The surface covered by the binder was mostly helical, a patch of nonpolar side chains bordered by acidic ones. It belonged to the target, a phosphopantetheine attachment site protein from Prochlorococcus sp. MIT 1306, and the 73-residue minibinder met it with its second and fourth helices. Nothing here was measured: the structures were predicted, and a computational model judged each change in binding.

Target sequence: MEVPLSSNQQTSNIDGLSIGYNDFRSWLLKYVDDVWGLPDGFDMDNGDICFEEIGLDSLEAHMMASLIEDDFNITFDPGILLEHSTLNKLASHFTK

Starting binder, the first working design: PNRWAAFLSKLSADKRRVVIALFKRAGISEEEVDEALEEYAELTGFDIDASDEEEIAEFLAALLRFVRRKKKQ

Co-folded model of the target and the binder:
């Protein structure tokens, strides 16, 4: 398939995520773990992260949005992180 | 002592830690980002002292993207 992130195409350069819910959620969990750290004993299969509880604010929302746009070649408004207040909700929003 | 360190010193300690973690996560060394900061700030005319928080955030996101794309080449 496509090399980089299983981008669609070739590709048709469609604006939209090319990966499924679990893969995008895993990317998000690694991001949170790298930047803030996940709690001890976090349930990697079903756990959730509240962005407000970890302290995500405007600066971090802009940076995270830009990285998502770059990694997945999509348009991503930082305000979406404030509207979809948890990691699992965000992943569901973009992959359904 | 470099431009990146001086830039980071203008952020709050909490924001500085997050920004450092993000660039480290991206595999970008301090020297790589320092060189890119000088180049990119000149290209865009960015002035951190004249910028508000949202402008700084947009600049940092663009800088990170700029460096990552150069490394992919």
């Amino acid at each position: 398939m496509e090399v980089p992130l299983s981008s669609n195409q070739q590709t048709s350069n469609i604006d939209g995520l090319s990966i499924g819910y679990n893969d995008f959620r895993s990317w998000l969990l690694k991001y949170v773990d790298d930047v803030w750290g996940l709690p001890d004993g976090f349930d990697m299969d079903n756990g959730d992260i509240c962005f407000e509880e970890i302290g995500l604010d405007s600066l971090e929302a802009h940076m995270m949005a830009s990285l998502i746009e770059d990694d997945f070649n999509i348009t991503f408004d930082p305000g979406i992180l404030l509207e979809h207040s948890t990691l699992n909700k965000l992943a569901s929003h973009f992959t359904k | 002592p470099n431009r990146w360190a001086a830039f980071l010193s203008k952020l709050s300690a909490d924001k500085r830690r997050v920004v450092i973690a993000l660039f480290k996560r991206a595999g970008i060394s301090e020297e790589e980002v320092d060189e890119a900061l000088e180049e990119y700030a000149e290209l865009t005319g960015f002035d951190i002292d004249a910028s508000d928080e949202e402008e700084i955030a947009e600049f940092l996101a663009a800088l990170l993207r700029f460096v990552r794309r150069k490394k992919k080449q």

The first candidate, Lys15→Asn + Arg65→His, was a poorer predicted binder. Binder Lys15 had formed salt bridges with target Asp57 and Glu60, and binder Arg65 with target Asp70. The candidate could not be placed reliably, so lost charge pairing was only a plausible cause. The starting design stayed.

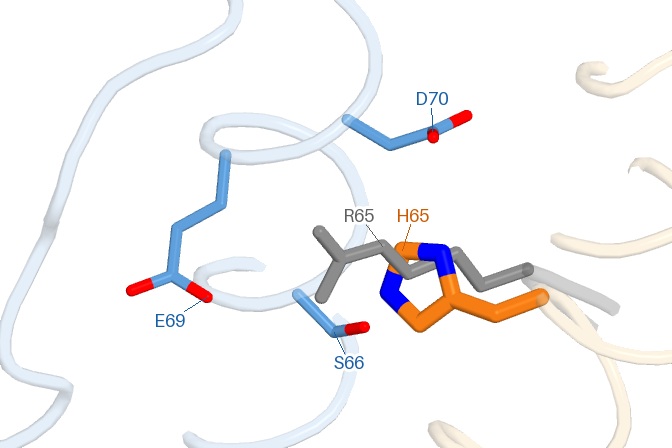
Arg65→His is shown with target Ser66, Glu69 and Asp70, the old side chain in gray, the new in orange and the target's residues in blue. The close-ups each come from a single predicted structure, whose polar contacts are dashed; a bond that most other predictions lack is treated as absent in the text.

With Arg25→Phe, predicted affinity rose sharply. The arginine, on helix 2, had rested against target Tyr31 and paired with target Asp34. Phenylalanine gave up the salt bridge but kept both neighbors and also reached target Trp27, Lys30 and Leu67. A broad ring apparently suited this partly aromatic patch better than a charge did, even though binder Leu22 lost touch with target Val35. This became the working design.

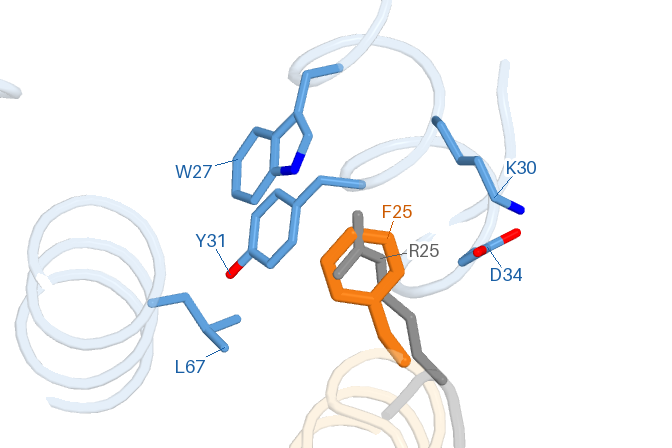
Arg25→Phe is shown with target Trp27, Lys30, Tyr31, Asp34 and Leu67.

Phe23→Val + Phe25→Met + Lys72→Pro ranked far worse and was dropped. It replaced the new ring, another ring lying against target Met63, and a lysine paired with target Asp70. Proline might also have disturbed the end of helix 4, but no dependable structure emerged, and the effects could not be separated.

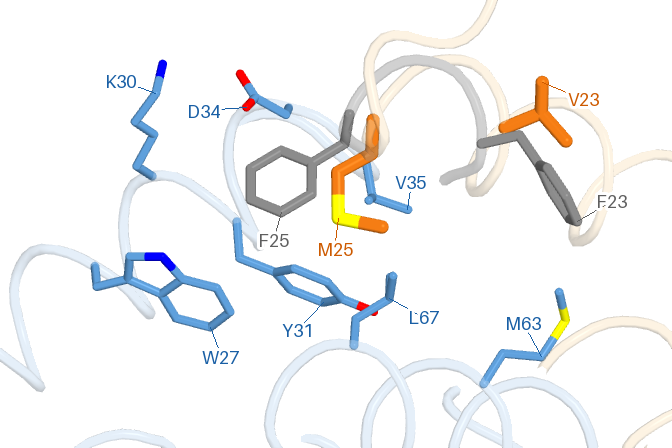
Phe25→Met and Phe23→Val appear with target Trp27, Lys30, Tyr31, Asp34, Val35, Met63 and Leu67.

Ala26→Lys + Ala57→His was predicted to destabilize the complex greatly and was not kept. Binder Ala26 had grazed target Leu67, while binder Ala57 sat against target Leu59 and His62. The new arrangement was uncertain; either site may have lacked room for a larger, polar side chain.

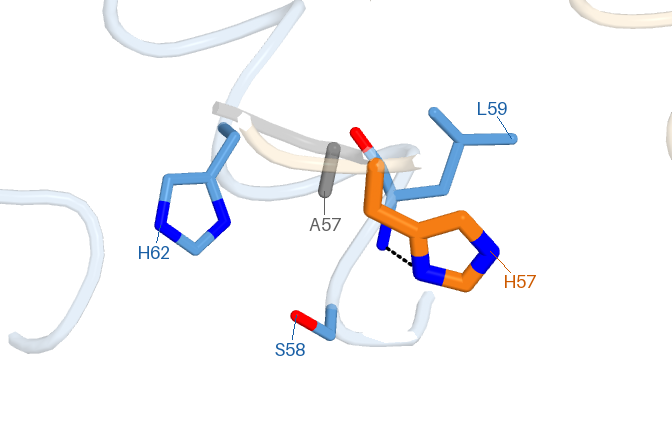
Ala57→His appears with target Ser58, Leu59 and His62.

Lys15→Tyr + Arg68→Ser gave a much poorer predicted binder, also discarded. Binder Lys15 had paired with target Asp57, and binder Arg68 with target Asp70 and Asp71. Removing positive charge opposite these acids was a likely cost, though the new contacts could not be established.

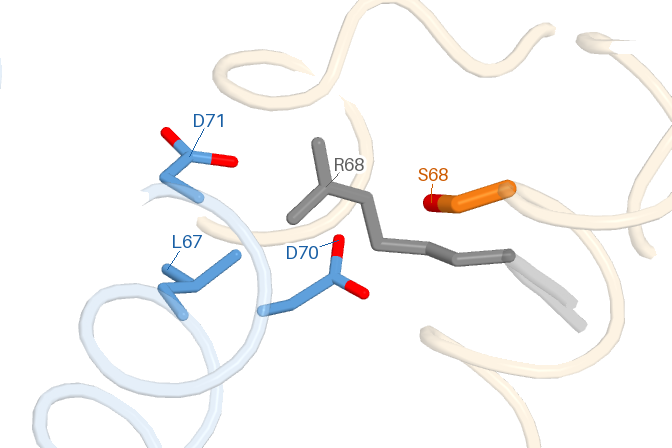
Arg68→Ser is drawn with target Leu67, Asp70 and Asp71.

After Phe25→Leu + Glu54→Ala, predicted affinity fell steeply, and the working design stood. Leucine is nonpolar but lacks the ring's broad face, and alanine cannot make the glutamate's hydrogen bonds to target Ser58 and His62. Either loss could have mattered, and the modelled complex was too uncertain to say more.

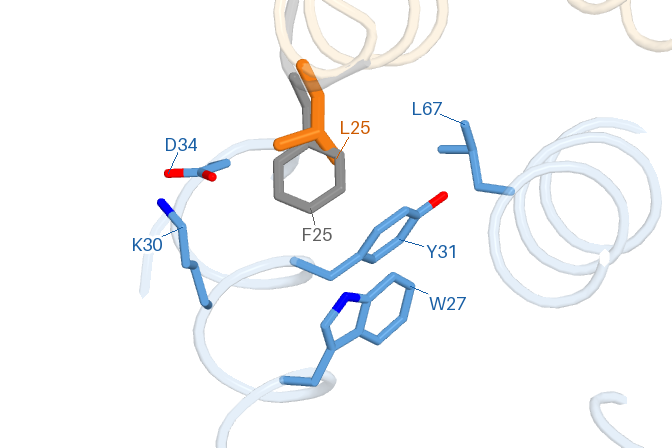
Phe25→Leu is drawn with target Trp27, Lys30, Tyr31, Asp34 and Leu67.

Leu60→Arg alone was predicted to impair binding severely and was rejected. The leucine, on helix 4, had nestled against target Leu59 and Met63. Arginine yielded no trustworthy placement, probably because a long, charged side chain fitted badly against this nonpolar center.

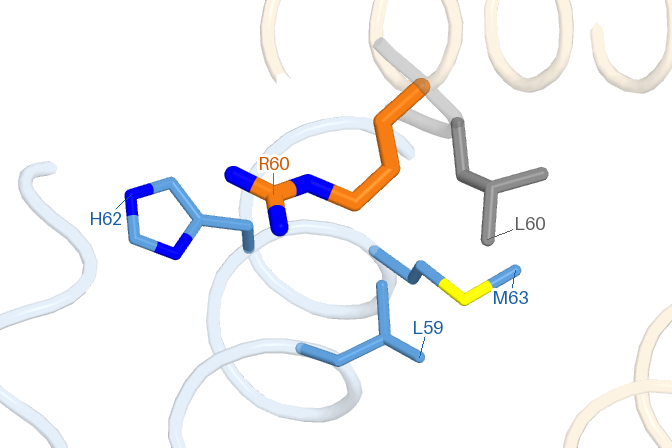
Leu60→Arg is shown with target Leu59, His62 and Met63.

Val18→Arg + Lys72→Arg ranked better and was carried forward. Binder Val18 had simply touched target Glu60. Arginine formed a salt bridge with that acid and also lay against target Val35 and Trp36, although binder Val19 lost contact with target Met63. Position 72 kept its salt bridge to target Asp70. The contacts pointed toward position 18, but neither substitution was tested alone.

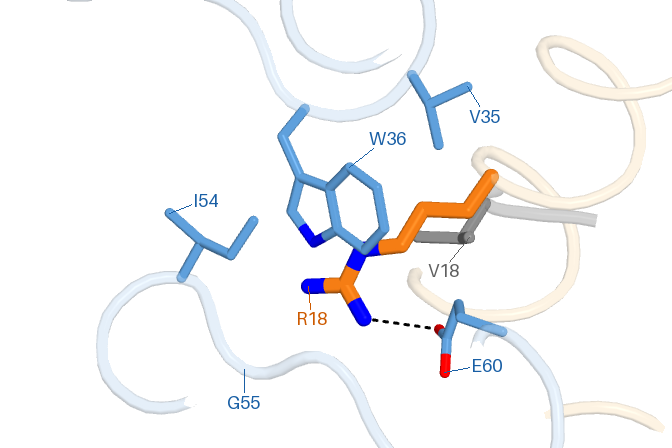
Val18→Arg is shown with target Val35, Trp36, Ile54, Gly55 and Glu60.

Glu58→Ile was predicted to improve binding and joined the working design. Both side chains only brushed target His62, so direct contacts did not explain the gain. Elsewhere, target Leu59 gained contact with binder Leu11 and lost it with binder Leu60. Removing a negative charge near an acidic target may have helped.

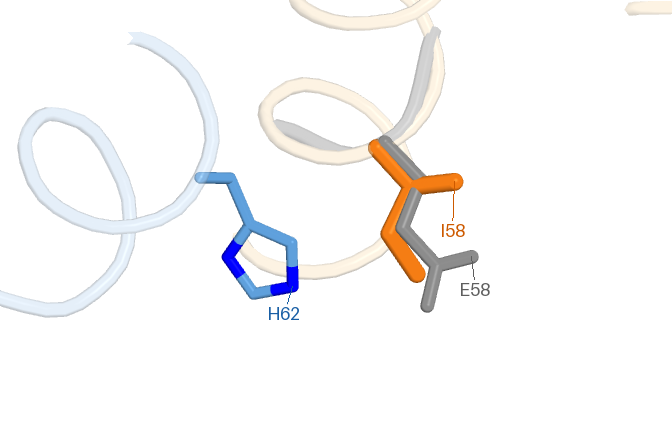
Glu58→Ile appears with target His62.

Arg65→Asn + Arg68→Met ranked far worse and was set aside. The arginines had formed salt bridges from position 65 to target Glu69 and from position 68 to target Asp70 and Asp71. Asparagine made no lasting contact, and methionine touched target Leu67 and Asp70 without offering a charge. Binder Arg69 also lost its bridge to target Asp70, suggesting that this acidic cluster needed positive partners more than packing.

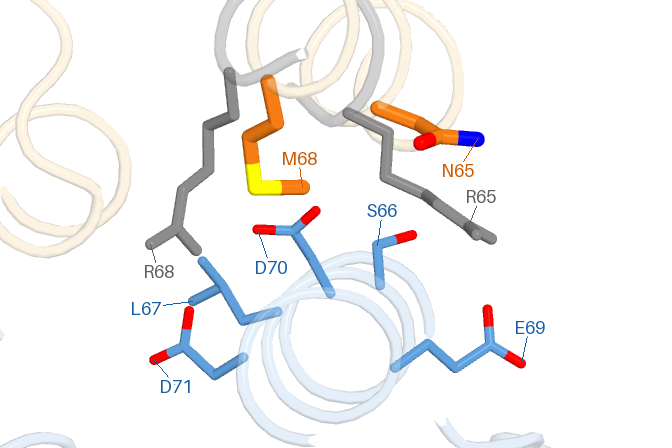
Arg68→Met and Arg65→Asn appear with target Ser66, Leu67, Glu69, Asp70 and Asp71.

Leu64→Phe lowered predicted affinity greatly, so leucine stayed. The ring kept leucine's contact with target Leu67 and added target Ser66, but binder Arg68 parted from target Leu67 and binder Ala57 from target His62. The extra bulk may have shifted helix 4 out of its fit.

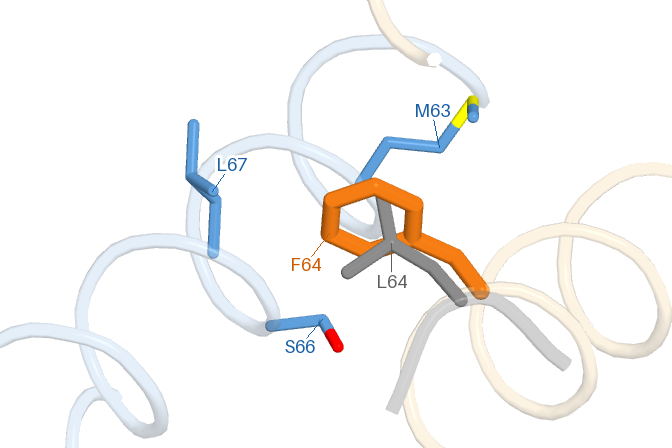
Leu64→Phe is drawn with target Met63, Ser66 and Leu67.

Ala21→Arg + Ala57→Gly was predicted to stabilize the complex and became the working design. Binder Ala21 had scarcely reached target Asp34 and Val35, whereas arginine settled against the valine. Glycine only skimmed target Leu59 and His62, where alanine had packed. Binder Lys15 and Val19 also lost contact with target Leu59, and binder Glu54 its hydrogen bond to target Ser58. Arginine's reach and charge may have outweighed these losses, but the contacts gave no clear account.

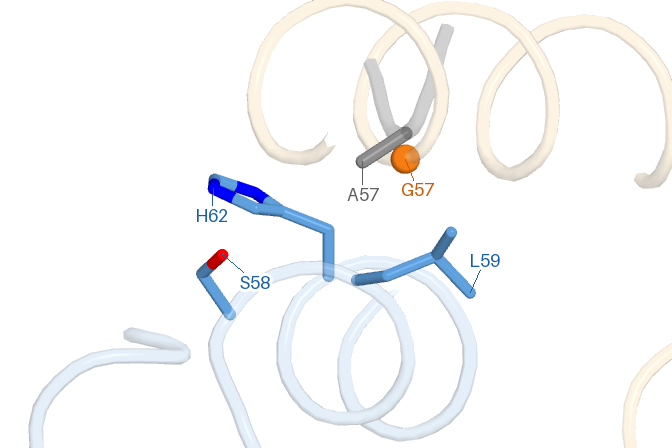
Ala57→Gly is drawn with target Ser58, Leu59 and His62.

Leu22→Ile + Glu54→Asp left predicted affinity essentially unchanged and was not adopted. Isoleucine stayed on target Met63 while trading target Tyr31 for Val35. Aspartate exchanged packing against target Ser58 for a hydrogen bond to target His62. New hydrogen bonds from binder Arg18 and Arg21 to the target backbone brought no evident net benefit.

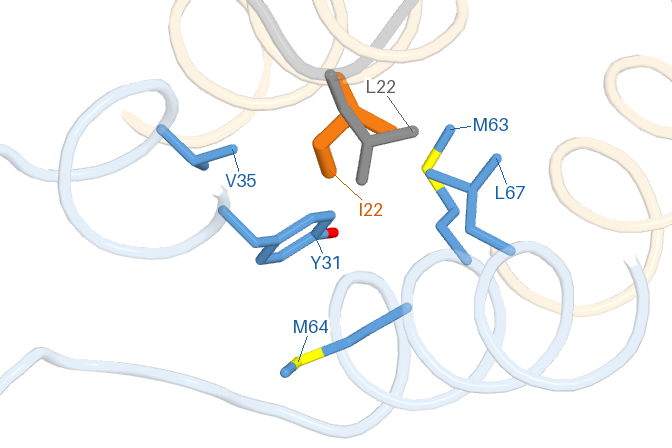
Leu22→Ile is shown with target Tyr31, Val35, Met63, Met64 and Leu67.

Leu22→Ile + Glu53→Tyr + Ala61→Gly made a better predicted binder, and all three were kept. This time isoleucine added target Val35 while retaining target Tyr31 and Met63. Binder Glu53 had sat near the like charge of target Asp57; tyrosine instead leaned on target Leu59. Glycine loosened contact with target His62 and lost a backbone hydrogen bond to target Ser66. Relief of repulsion and wider nonpolar packing were both plausible contributors, though neither was isolated.

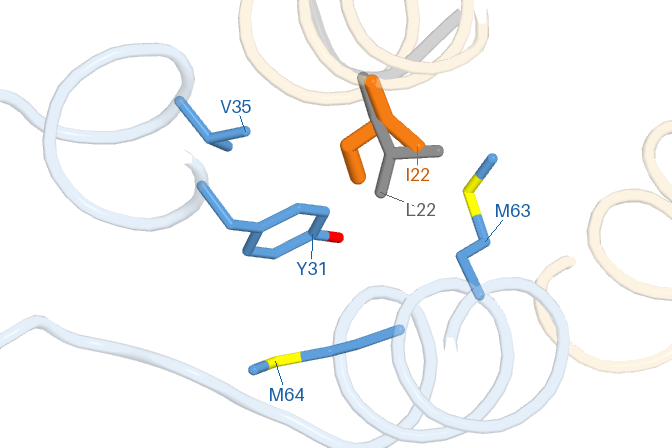
Leu22→Ile appears with target Tyr31, Val35, Met63 and Met64.

Ile22→Leu + Arg65→His ranked worse, leaving the working design in place. Restoring leucine gave up target Val35, and binder Arg21 lost its hydrogen bond to that residue's backbone. Histidine hardly reached target Asp70, whereas arginine had lain against target Ser66 and Asp70 and paired with target Glu69. Either substitution could have been responsible.

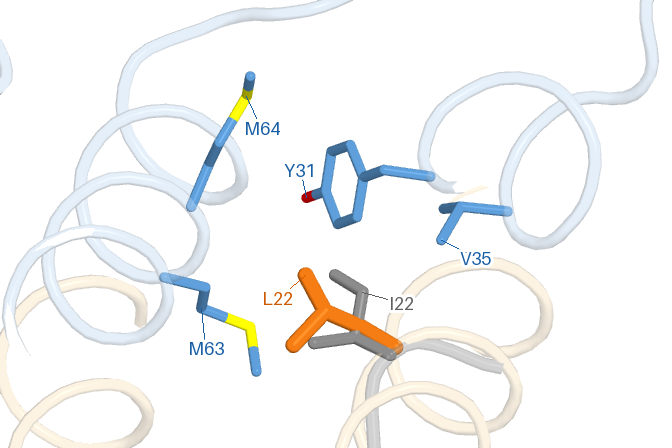
Ile22→Leu appears with target Tyr31, Val35, Met63 and Met64.

Arg21→His + Phe25→Ile was predicted to impair binding heavily and was discarded. At position 21, the hydrogen bond moved from the backbone of target Val35 to that of target Asp34. Isoleucine kept target Tyr31 and Asp34 but no longer reached target Trp27, Lys30 or Leu67. Every candidate that replaced binder Phe25 had fared much worse, consistent with a need for the ring, though each carried other substitutions.

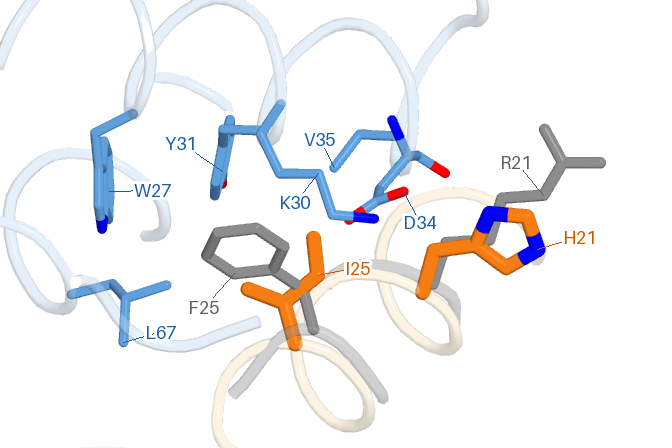
Phe25→Ile and Arg21→His are drawn with target Trp27, Lys30, Tyr31, Asp34, Val35 and Leu67.

The best design overall carried Val18→Arg + Ala21→Arg + Leu22→Ile + Arg25→Phe + Glu53→Tyr + Ala57→Gly + Glu58→Ile + Ala61→Gly + Lys72→Arg. It ranked far better than the start, and its interface was predicted with confidence.

Final sequence: PNRWAAFLSKLSADKRRRVIRIFKFAGISEEEVDEALEEYAELTGFDIDASDYEEIGIFLGALLRFVRRKKRQ

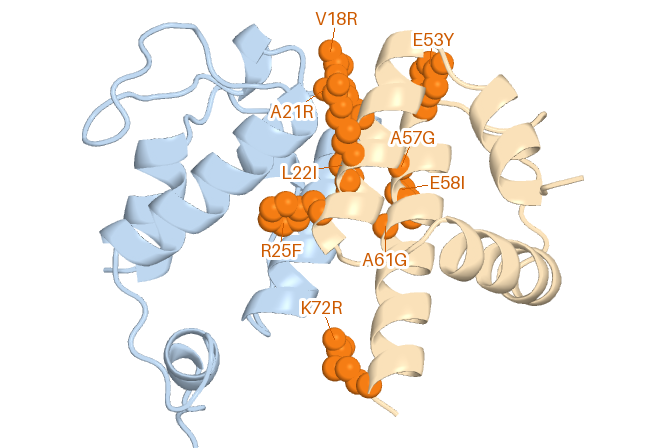
The whole final complex is shown with the target in pale blue, the binder in pale orange and the side chains that differ from the start as orange spheres.

The predictions favored a binder with a nonpolar center and positive edges. The clearest gain came from phenylalanine at binder position 25, spread across target Trp27, Tyr31 and Leu67. Binder Val19, Ile22, Phe23 and Leu60 covered target Met63, and binder Tyr53 and Ile56 covered target Leu59. At one edge, binder Lys15 and Arg18 paired with target Glu60; at the other, binder arginines 65, 68, 69 and 72 met target Glu69, Asp70 and Asp71. Uncharged residues were preferred to glutamate at binder position 58 and, less certainly, 53, while small residues at 57 and 61 were supported only in combination with other substitutions. On the binder, the predictions argued against arginine at 60, a bulky ring at 64, losing the ring at 25, and stripping positive charge from the end of helix 4.